Designing an antibody Fv against the RQC P-site tRNA stabilizing factor

The target is the bacterial RQC P-site tRNA stabilizing factor: MRLDKYLKVSRIIKRRTIANELCDAKHVSVNGKVQRASYDVKEGDVIEIRMGERIIKVQVLNVLEHATKVNANEMYKPL

The starting Fv is: VH: EVKLLESGGGLVQPGGSQKLSCAASGFTFSKYFMSWVRQAPGKGLEWIGEIYPKNGQTNYTPSLKDKFIISRDNAKNTLYLQMSKVRSEDTALYYCARVQLWGLAYWGQGTTLTVSS VL: DIVMTQAAFSNPVTLGTSASISCRSSKSLAFNDDLTLLYWYLQKPGQSPQLLIYQASNRFSGVPDRFSSSGSGTDFTLRISRVEAEDVGVYYCAQFLKAPYTFGGGTKLEIK

Co-folded model of the target and the binder:
């Protein structure tokens, strides 16, 4: 699954366009390396998102093509 | 129903070692982060650390990192806490807990470790 | 480390009345715009902790609706309407935003 789609489906970022813009601005890294919106997210990946002074860090637990509000929380663990 | 049962507590001399176990049932153990938490007599709750369900990676309270080792056996549905060089301040009730909703949702009843001089 | 602060005792309450328990964190517990990683636990006498409230405002499965939580950022309040004898115990707030995860010192709820 694309990184920008993953961030939206997991509800870490509300809008896919914002997730895409954060990737393009080099504000999203995976396992310590800056990645593009097209990066293929894998279980076990550590994603870090810089949003101004706020840093969101998560570990990928599951990659679901479709997530409800109920199971979106099961897709990652906050770090 | 989710069940967690700690064991392996008891009396230990200062400087000694002890291994605690937590038997899990009623859920797919290999899917969940697990944690250890302790409660010293008359004190509050202290998070010890957690262990990743698949690769066994661990994260600890920094002051406990060199002293405690969390491990798991997914084939036996069992969580472990290996303690070394125990001191009197390690006297506590030790709980295992299943991580869910990013918090500690289900707790065992605990096993008591007593470190006497 | 994020410090969680609670008063050790609440005012004793009469059965059937409401109680409030306060918790303060040394840093904001907001994960993102929608989620705040604050949790409330009850430890009844002689029992292990049980989860009451997750992610600041959600009741855990099986928790009566007379338990509710409000607050944001650093200041949180657990409210118990129509207090019952089974509500006696120590209430802990906890944060699971950043390791090491930390608990408040606990607030003991007493019945008059």
């Amino acid at each position: 699954m694309r990184l920008d789609k993953y961030l939206k489906v997991s509800r870490i970022i509300k809008r896919r366009t914002i997730a895409n813009e954060l990737c393009d601005a080099k504000h999203v890294s995976v396992n310590g390396k800056v990645q593009r919106a097209s990066y293929d997210v894998k279980e076990g990946d550590v994603i870090e998102i810089r949003m101004g002074e706020r840093i969101i860090k998560v570990q990928v637990l599951n990659v679901l093509e479709h997530a409800t509000k109920v199971n979106a929380n099961e897709m990652y663990k906050p770090l | 129903e989710v069940k967690l049962l700690e064991s392996g507590g008891g009396l230990v001399q200062p400087g000694g070692s002890q291994k605690l176990s937590c038997a899990a049932s009623g859920f797919t153990f290999s899917k969940y982060f697990m944690s250890w938490v302790r409660q010293a007599p008359g004190k509050g709750l202290e998070w010890i650390g957690e262990i990743y369900p698949k690769n066994g990676q661990t994260n600890y309270t920094p002051s406990l990192k060199d002293k405690f080792i969390i491990s798991r056996d997914n084939a036996k549905n069992t969580l472990y806490l290996q303690m070394s060089k125990v001191r009197s301040e390690d006297t506590a009730l030790y709980y295992c807990a299943r991580v869910q909703l990013w918090g500690l949702a289900y707790w065992g009843q605990g096993t008591t470790l007593t470190v006497s001089s | 480390d994020i410090v969680m602060t609670q008063a050790a005792f609440s005012n004793p309450v009469t059965l059937g009345t409401s109680a409030s328990i306060s918790c303060r964190s040394s840093k904001s517990l907001a994960f993102n715009d929608d989620l705040t990683l604050l949790y409330w636990y009850l430890q009844k006498p002689g029992q292990s902790p049980q989860l009451l409230i997750y992610q600041a405002s959600n009741r855990f499965s099986g928790v009566p609706d007379r338990f509710s939580s409000s607050g944001s950022g650093t200041d949180f309040t657990l409210r118990i309407s129509r207090v019952e004898a089974e509500d006696v115990g120590v209430y802990y707030c906890a944060q699971f935003l950043k390791a090491p995860y930390t608990f408040g010192g606990g607030t003991k709820l007493e019945i008059k």

Numbering runs sequentially along each chain and follows no antibody scheme. On the target's strands, I56, V58, Y76 and P78 form a nonpolar patch under light-chain F31. Charges surround it: target K77 pairs with heavy-chain E50, target E43 with heavy-chain K54, target R54 with light-chain D33, and target K14 with light-chain D34. The target also offers a loop at R11 to K14 and a helical stretch at N73 and E74.

Each trial mutates the parent, meaning the best design so far. All structures and outcomes are computed predictions, with no experimental confirmation.

Trial 1 assesses light-chain Y101K, and the binder is predicted to underperform the parent. The tyrosine only grazes target K77 and P78. The lysine puts a positive charge beside target K77, so repulsion is the likely cost.

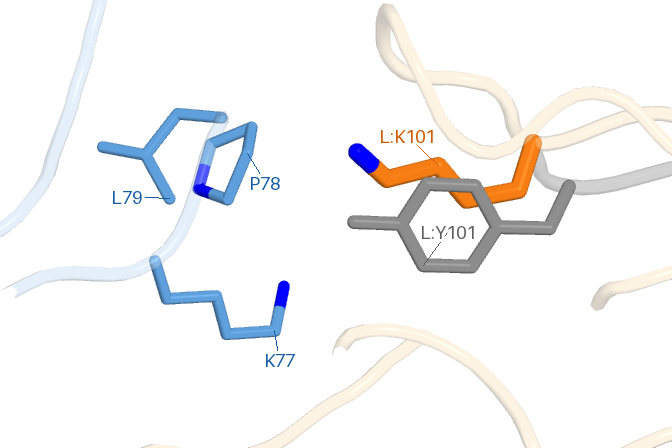
Light-chain Y101K, with the old side chain in gray, the new one in orange and target K77, P78 and L79 in blue. In every panel, a dashed line is a polar contact in that particular model; the description keeps to bonds found in a majority of the models.

In trial 2, I'd call light-chain L97F a predicted loser by a wide margin. The leucine just brushes target L79, and the variant cannot be placed reliably on the target. The ring may be too bulky here, but there are no contacts to confirm that.

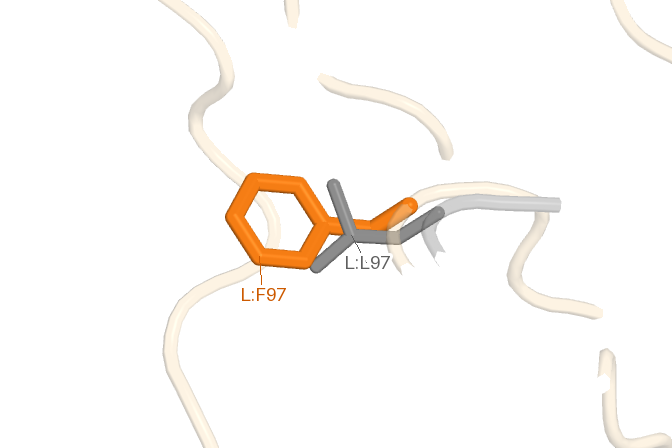
Light-chain L97F, with no target residue near enough to draw.

The heavy-chain F33A/W102H variant of trial 3 is expected to bind more tightly than the parent. The alanine gives up the phenylalanine's packing against target L61 and K77, while heavy-chain Y52 gains contact with that lysine. The histidine stays against target N73, Y76 and P78, trading the tryptophan's hydrogen bonds to the target backbone for a bond to N73. Light-chain D34 loses its salt bridge. Neither mutation can be credited alone, and both pass into the new parent.

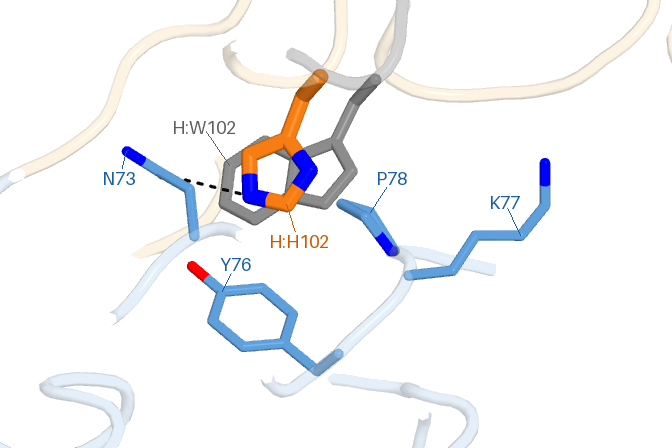
Heavy-chain W102H with target N73, Y76, K77 and P78.

Modelled with the target, the heavy-chain Y52L/light-chain F31P variant of trial 4 seems a much weaker binder. In the parent, the tyrosine rests on target K77 and the phenylalanine covers target I12 and the nonpolar patch. With both rings gone, no dependable binding arrangement emerges, and we cannot divide the blame.

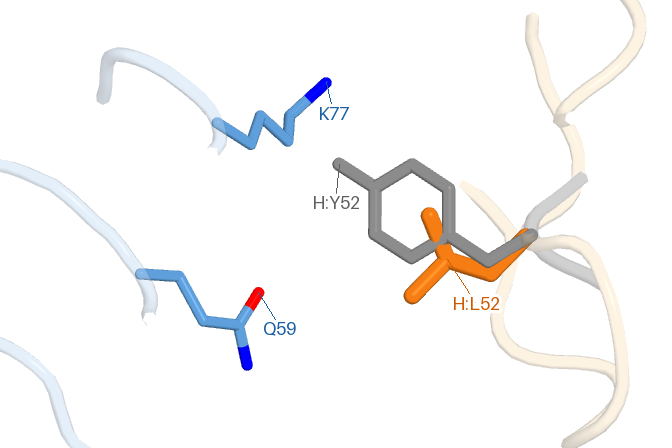
Heavy-chain Y52L, laid onto the parent's pose, with target Q59 and K77.

Trial 5 assesses light-chain F31W/D34W, which is predicted to fall far below the parent. Light-chain W31 covers the same residues as the phenylalanine. Light-chain W34 lies against target R11 and bonds to its backbone, where the aspartate only skimmed target K14. Meanwhile light-chain N32 loses its hydrogen bonds to the backbone of target R11 and I12, suggesting that the added bulk disturbs the binder's loop.

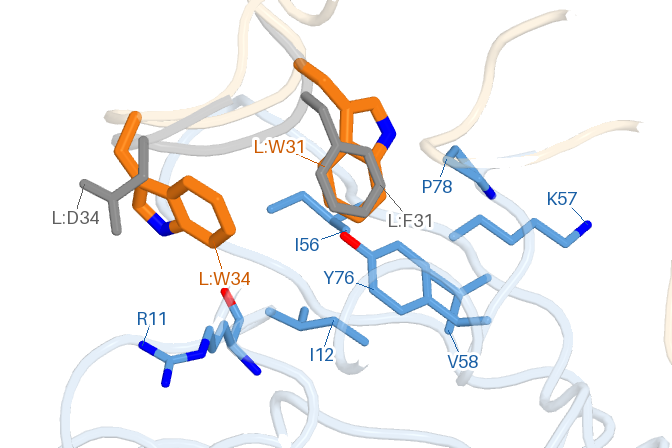
Light-chain F31W/D34W with target R11, I12, I56, V58, Y76 and P78.

In trial 6, I'd call light-chain D33N/Y101F a loser for predicted binding. The asparagine reduces the salt bridge with target R54 to a hydrogen bond, and the phenylalanine lacks the hydroxyl that bonds to target K77 in this parent. Either loss could contribute.

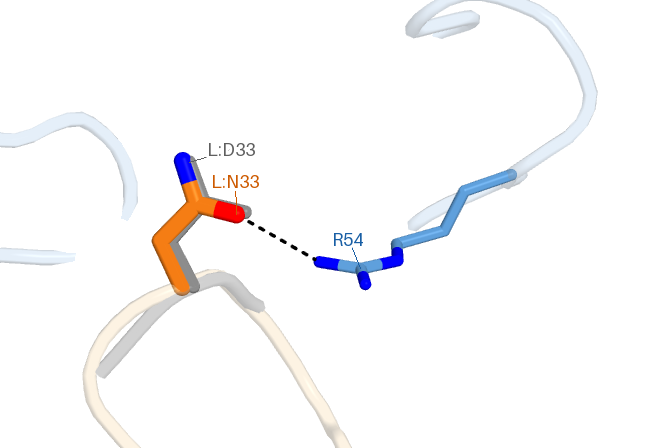
Light-chain D33N with target R54.

The heavy-chain Y52N variant of trial 7 is expected to bind about as well as the parent. Packing against target K77 gives way to faint contact with target Q59 and L61. The ring appears dispensable in this setting, but the parent keeps its tyrosine.

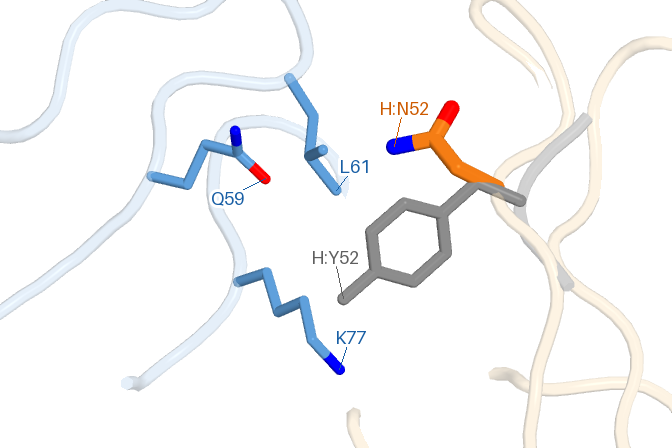
Heavy-chain Y52N with target Q59, L61 and K77.

As modelled in trial 8, light-chain N32Y/L97P seems a far weaker binder. The tyrosine lies against target I12, M51 and I56 but gives up the asparagine's bonds to the target backbone. The proline meets target P78 more closely than the leucine does. Extra packing may be poor payment for those bonds, though the proline could also distort its own loop.

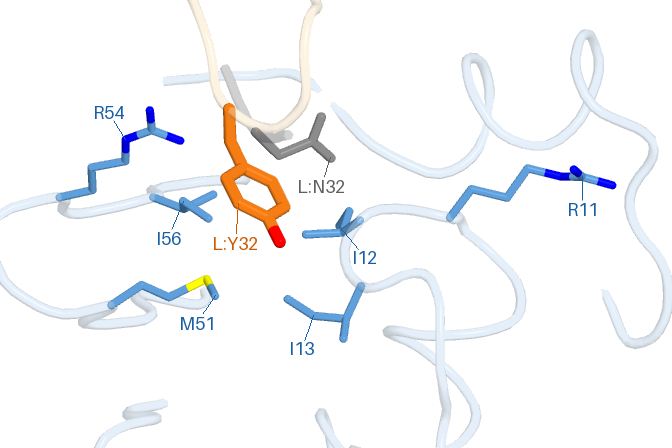
Light-chain N32Y with target R11, I12, M51 and I56.

Trial 9 assesses light-chain L37M, and the binder is predicted to underperform the parent. The leucine sits against target P78, which the methionine hardly reaches. A branched side chain probably fits the proline ring better than a flexible, linear one.

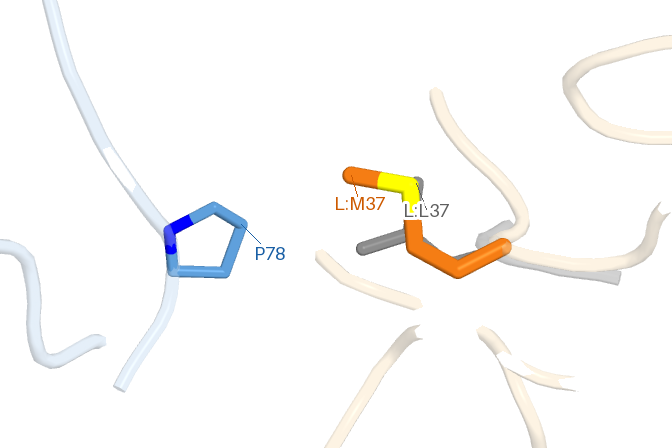
Light-chain L37M with target P78.

In trial 10, I'd call light-chain F31Y a large predicted loss. The tyrosine bonds to the backbone of target K57 and stays on target I56 and P78, but no longer covers target I12, V58 or Y76. Light-chain N32 also loses its bonds to the target loop. Satisfying the added hydroxyl seems to draw the ring out of its nonpolar seat.

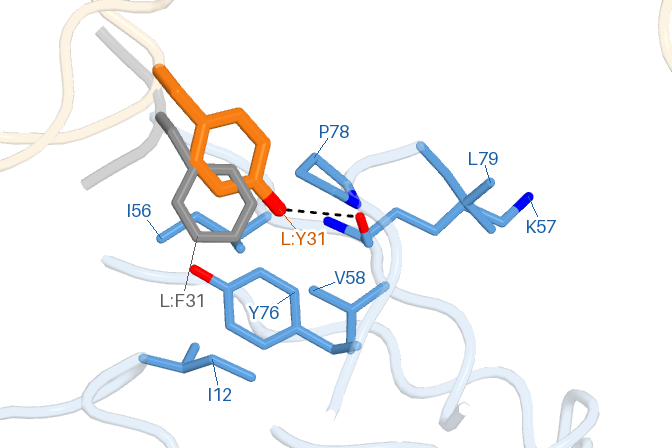
Light-chain F31Y with target I12, I56, K57, V58, Y76 and P78.

The light-chain D33S/L97F variant of trial 11 is expected to bind far less tightly than the parent. The serine drops the salt bridge to target R54 and finds no lasting replacement. The phenylalanine, like the leucine, only skims target P78 and L79. Light-chain L97F fares badly alone in trial 2, so it may account for much of the loss, although its contacts do not show why.

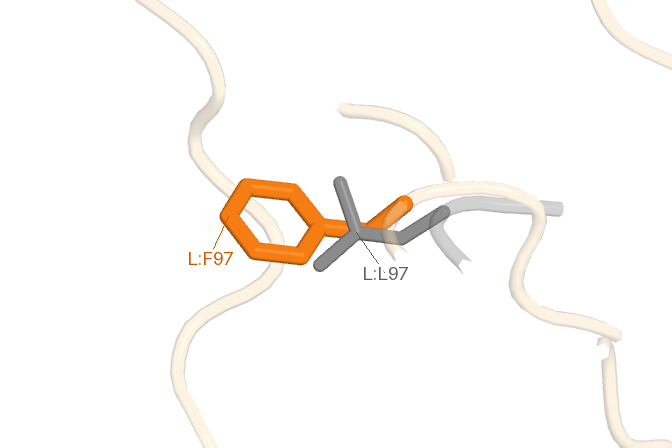
Light-chain L97F, with no target residue within drawing distance.

Modelled in the complex, the heavy-chain L101G variant of trial 12 seems a stronger binder, and it becomes the parent. The leucine makes only glancing contact with target V70 and N73, whereas the glycine's backbone bonds to target E74. Heavy-chain H102 and light-chain Q55 lose hydrogen bonds to target N73. Removing the side chain may let the loop settle against the helix more easily. The backbone bond is no guarantee, since it also appears with leucine in trials 5, 8 and 10.

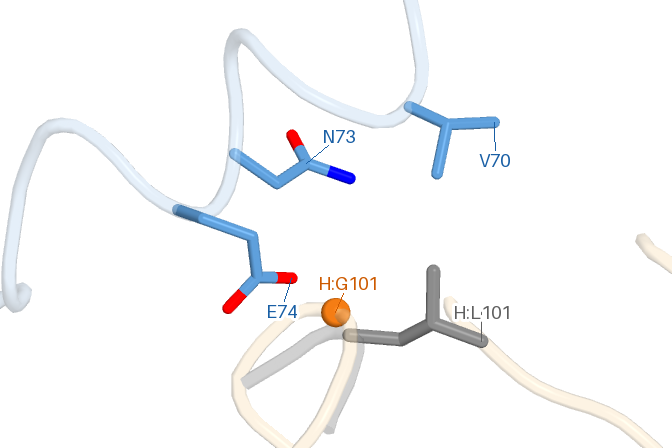
Heavy-chain L101G with target V70, N73 and E74.

Trial 13 assesses light-chain N32D, which is predicted to underperform the parent badly. The bonds to the backbone of target R11 and I12 vanish, leaving marginal contact with target R54 and I56. Aspartate has nearly the shape of asparagine but cannot donate a side-chain hydrogen bond, which probably explains the loss.

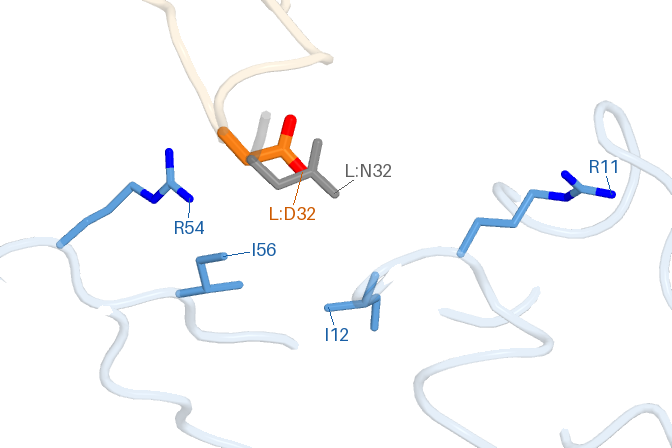
Light-chain N32D with target R11, I12, R54 and I56.

In trial 14, I'd call heavy-chain G101F/H102N a predicted loser by a long way. The phenylalanine rests on target V70 in place of the glycine's bond to target E74. The asparagine scarcely reaches target N73, Y76 and P78, losing the histidine's packing and its bond to target Y76. The effects cannot be separated here.

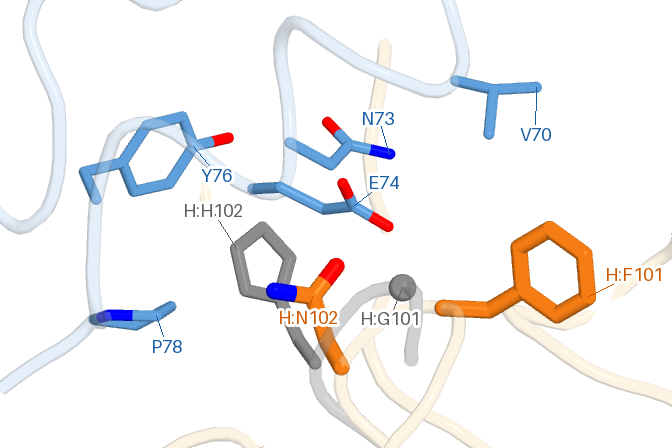
Heavy-chain G101F/H102N with target V70, N73, E74, Y76 and P78.

The heavy-chain Y52L/light-chain Q55H variant of trial 15 is expected to bind less tightly than the parent. Here the tyrosine bonds to target Q59 and lies across target Q59, L61 and K77. The leucine loses both that bond and the lysine contact. The histidine, like the glutamine, only grazes target N73. Light-chain D33 also loses its salt bridge, so the cause is uncertain.

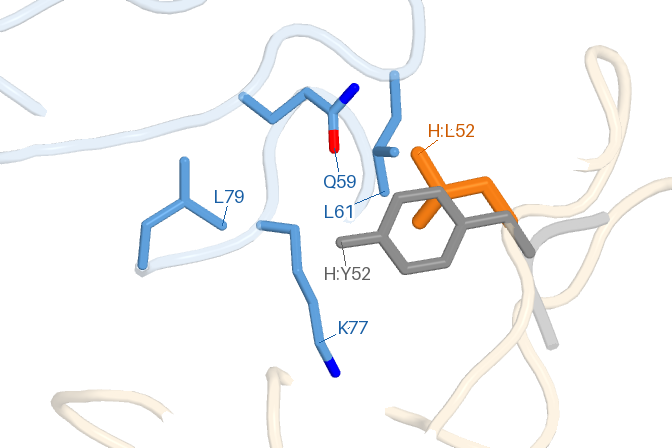
Heavy-chain Y52L with target Q59, L61, K77 and L79.

As modelled in trial 16, light-chain D33W seems a stronger binder, and it is carried forward. The salt bridge to target R54 goes. Instead, the tryptophan lies along target R11, I13 and K14 and bonds to the backbone of that arginine, which also gains a salt bridge with light-chain D34. Broad contact with this loop appears to be worth more than the old charge pair.

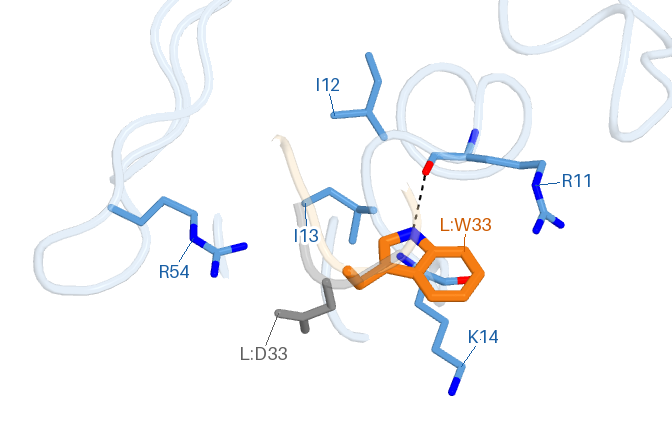
Light-chain D33W with target R11, I12, I13, K14 and R54.

Trial 17 assesses light-chain D34G/L37M, and the binder is predicted to fall far short of the parent. The glycine removes the salt bridge to target R11, and light-chain W33 stops packing against that arginine. The methionine again loosens contact with target P78. The drop exceeds that of trial 9, suggesting that the aspartate matters, though the parents differ.

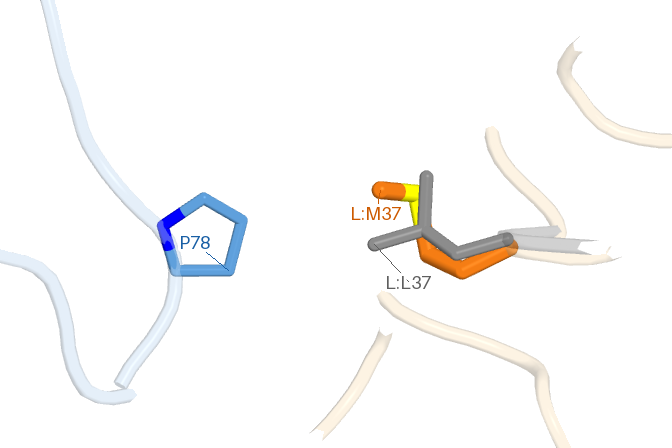
Light-chain L37M with target P78.

In trial 18, I'd call heavy-chain Y52K a severe loss for predicted binding. The lysine still bonds to target Q59 but lacks the ring's packing across target Q59, L61 and K77. Hydrogen bonds from heavy-chain Q57 to target Q59 and from heavy-chain H102 to target Y76 also disappear. Since an earlier parent tolerates asparagine here, positive charge near target K77 may matter more than the missing ring.

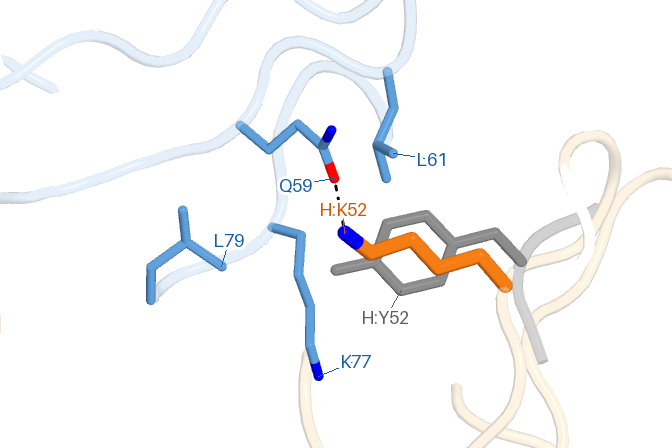
Heavy-chain Y52K with target Q59, L61, K77 and L79.

The best design overall carries heavy-chain F33A/L101G/W102H and light-chain D33W. It has a confidently modelled interface and is predicted to bind far better than the starting Fv.

Its sequence is: VH: EVKLLESGGGLVQPGGSQKLSCAASGFTFSKYAMSWVRQAPGKGLEWIGEIYPKNGQTNYTPSLKDKFIISRDNAKNTLYLQMSKVRSEDTALYYCARVQGHGLAYWGQGTTLTVSS VL: DIVMTQAAFSNPVTLGTSASISCRSSKSLAFNWDLTLLYWYLQKPGQSPQLLIYQASNRFSGVPDRFSSSGSGTDFTLRISRVEAEDVGVYYCAQFLKAPYTFGGGTKLEIK

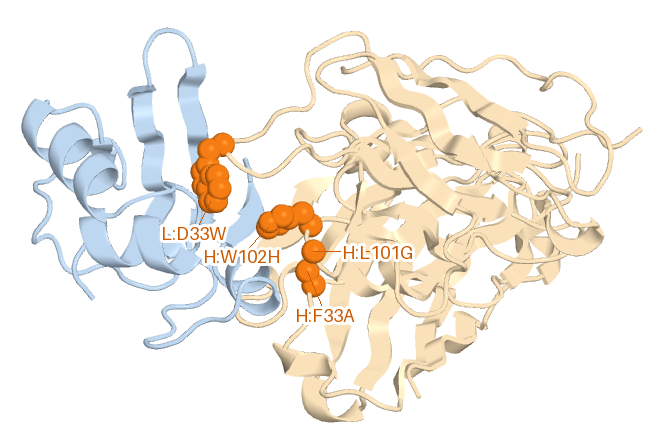
The final complex, with the target in pale blue, the binder in pale orange and side chains that differ from the start as orange spheres.

What does this target want? The predictions favor a light-chain CDR1 that holds both the nonpolar patch and the neighboring loop. That means phenylalanine at light-chain 31 for the patch, and asparagine at light-chain 32 for the backbone of target R11 and I12. It also means tryptophan at light-chain 33 along the loop, probably aspartate at light-chain 34 to pair with target R11, and leucine at light-chain 37 against target P78.

Near the target's helix, the predictions favor glycine at heavy-chain 101 and histidine at heavy-chain 102, although the histidine's gain is seen only together with alanine at heavy-chain 33. Target K77 is met by the acidic heavy-chain E50, the hydroxyl of light-chain Y101 and the ring of heavy-chain Y52, where asparagine also serves in an earlier parent. The salt bridges of heavy-chain E50 and K54 persist but are never tested by mutation.

The predictions argue against lysine near target K77, a hydroxyl on the ring that covers the patch, methionine at light-chain 37, phenylalanine at light-chain 97, and any change that detaches light-chain N32 from the target backbone. A new contact has to be weighed against whatever it displaces.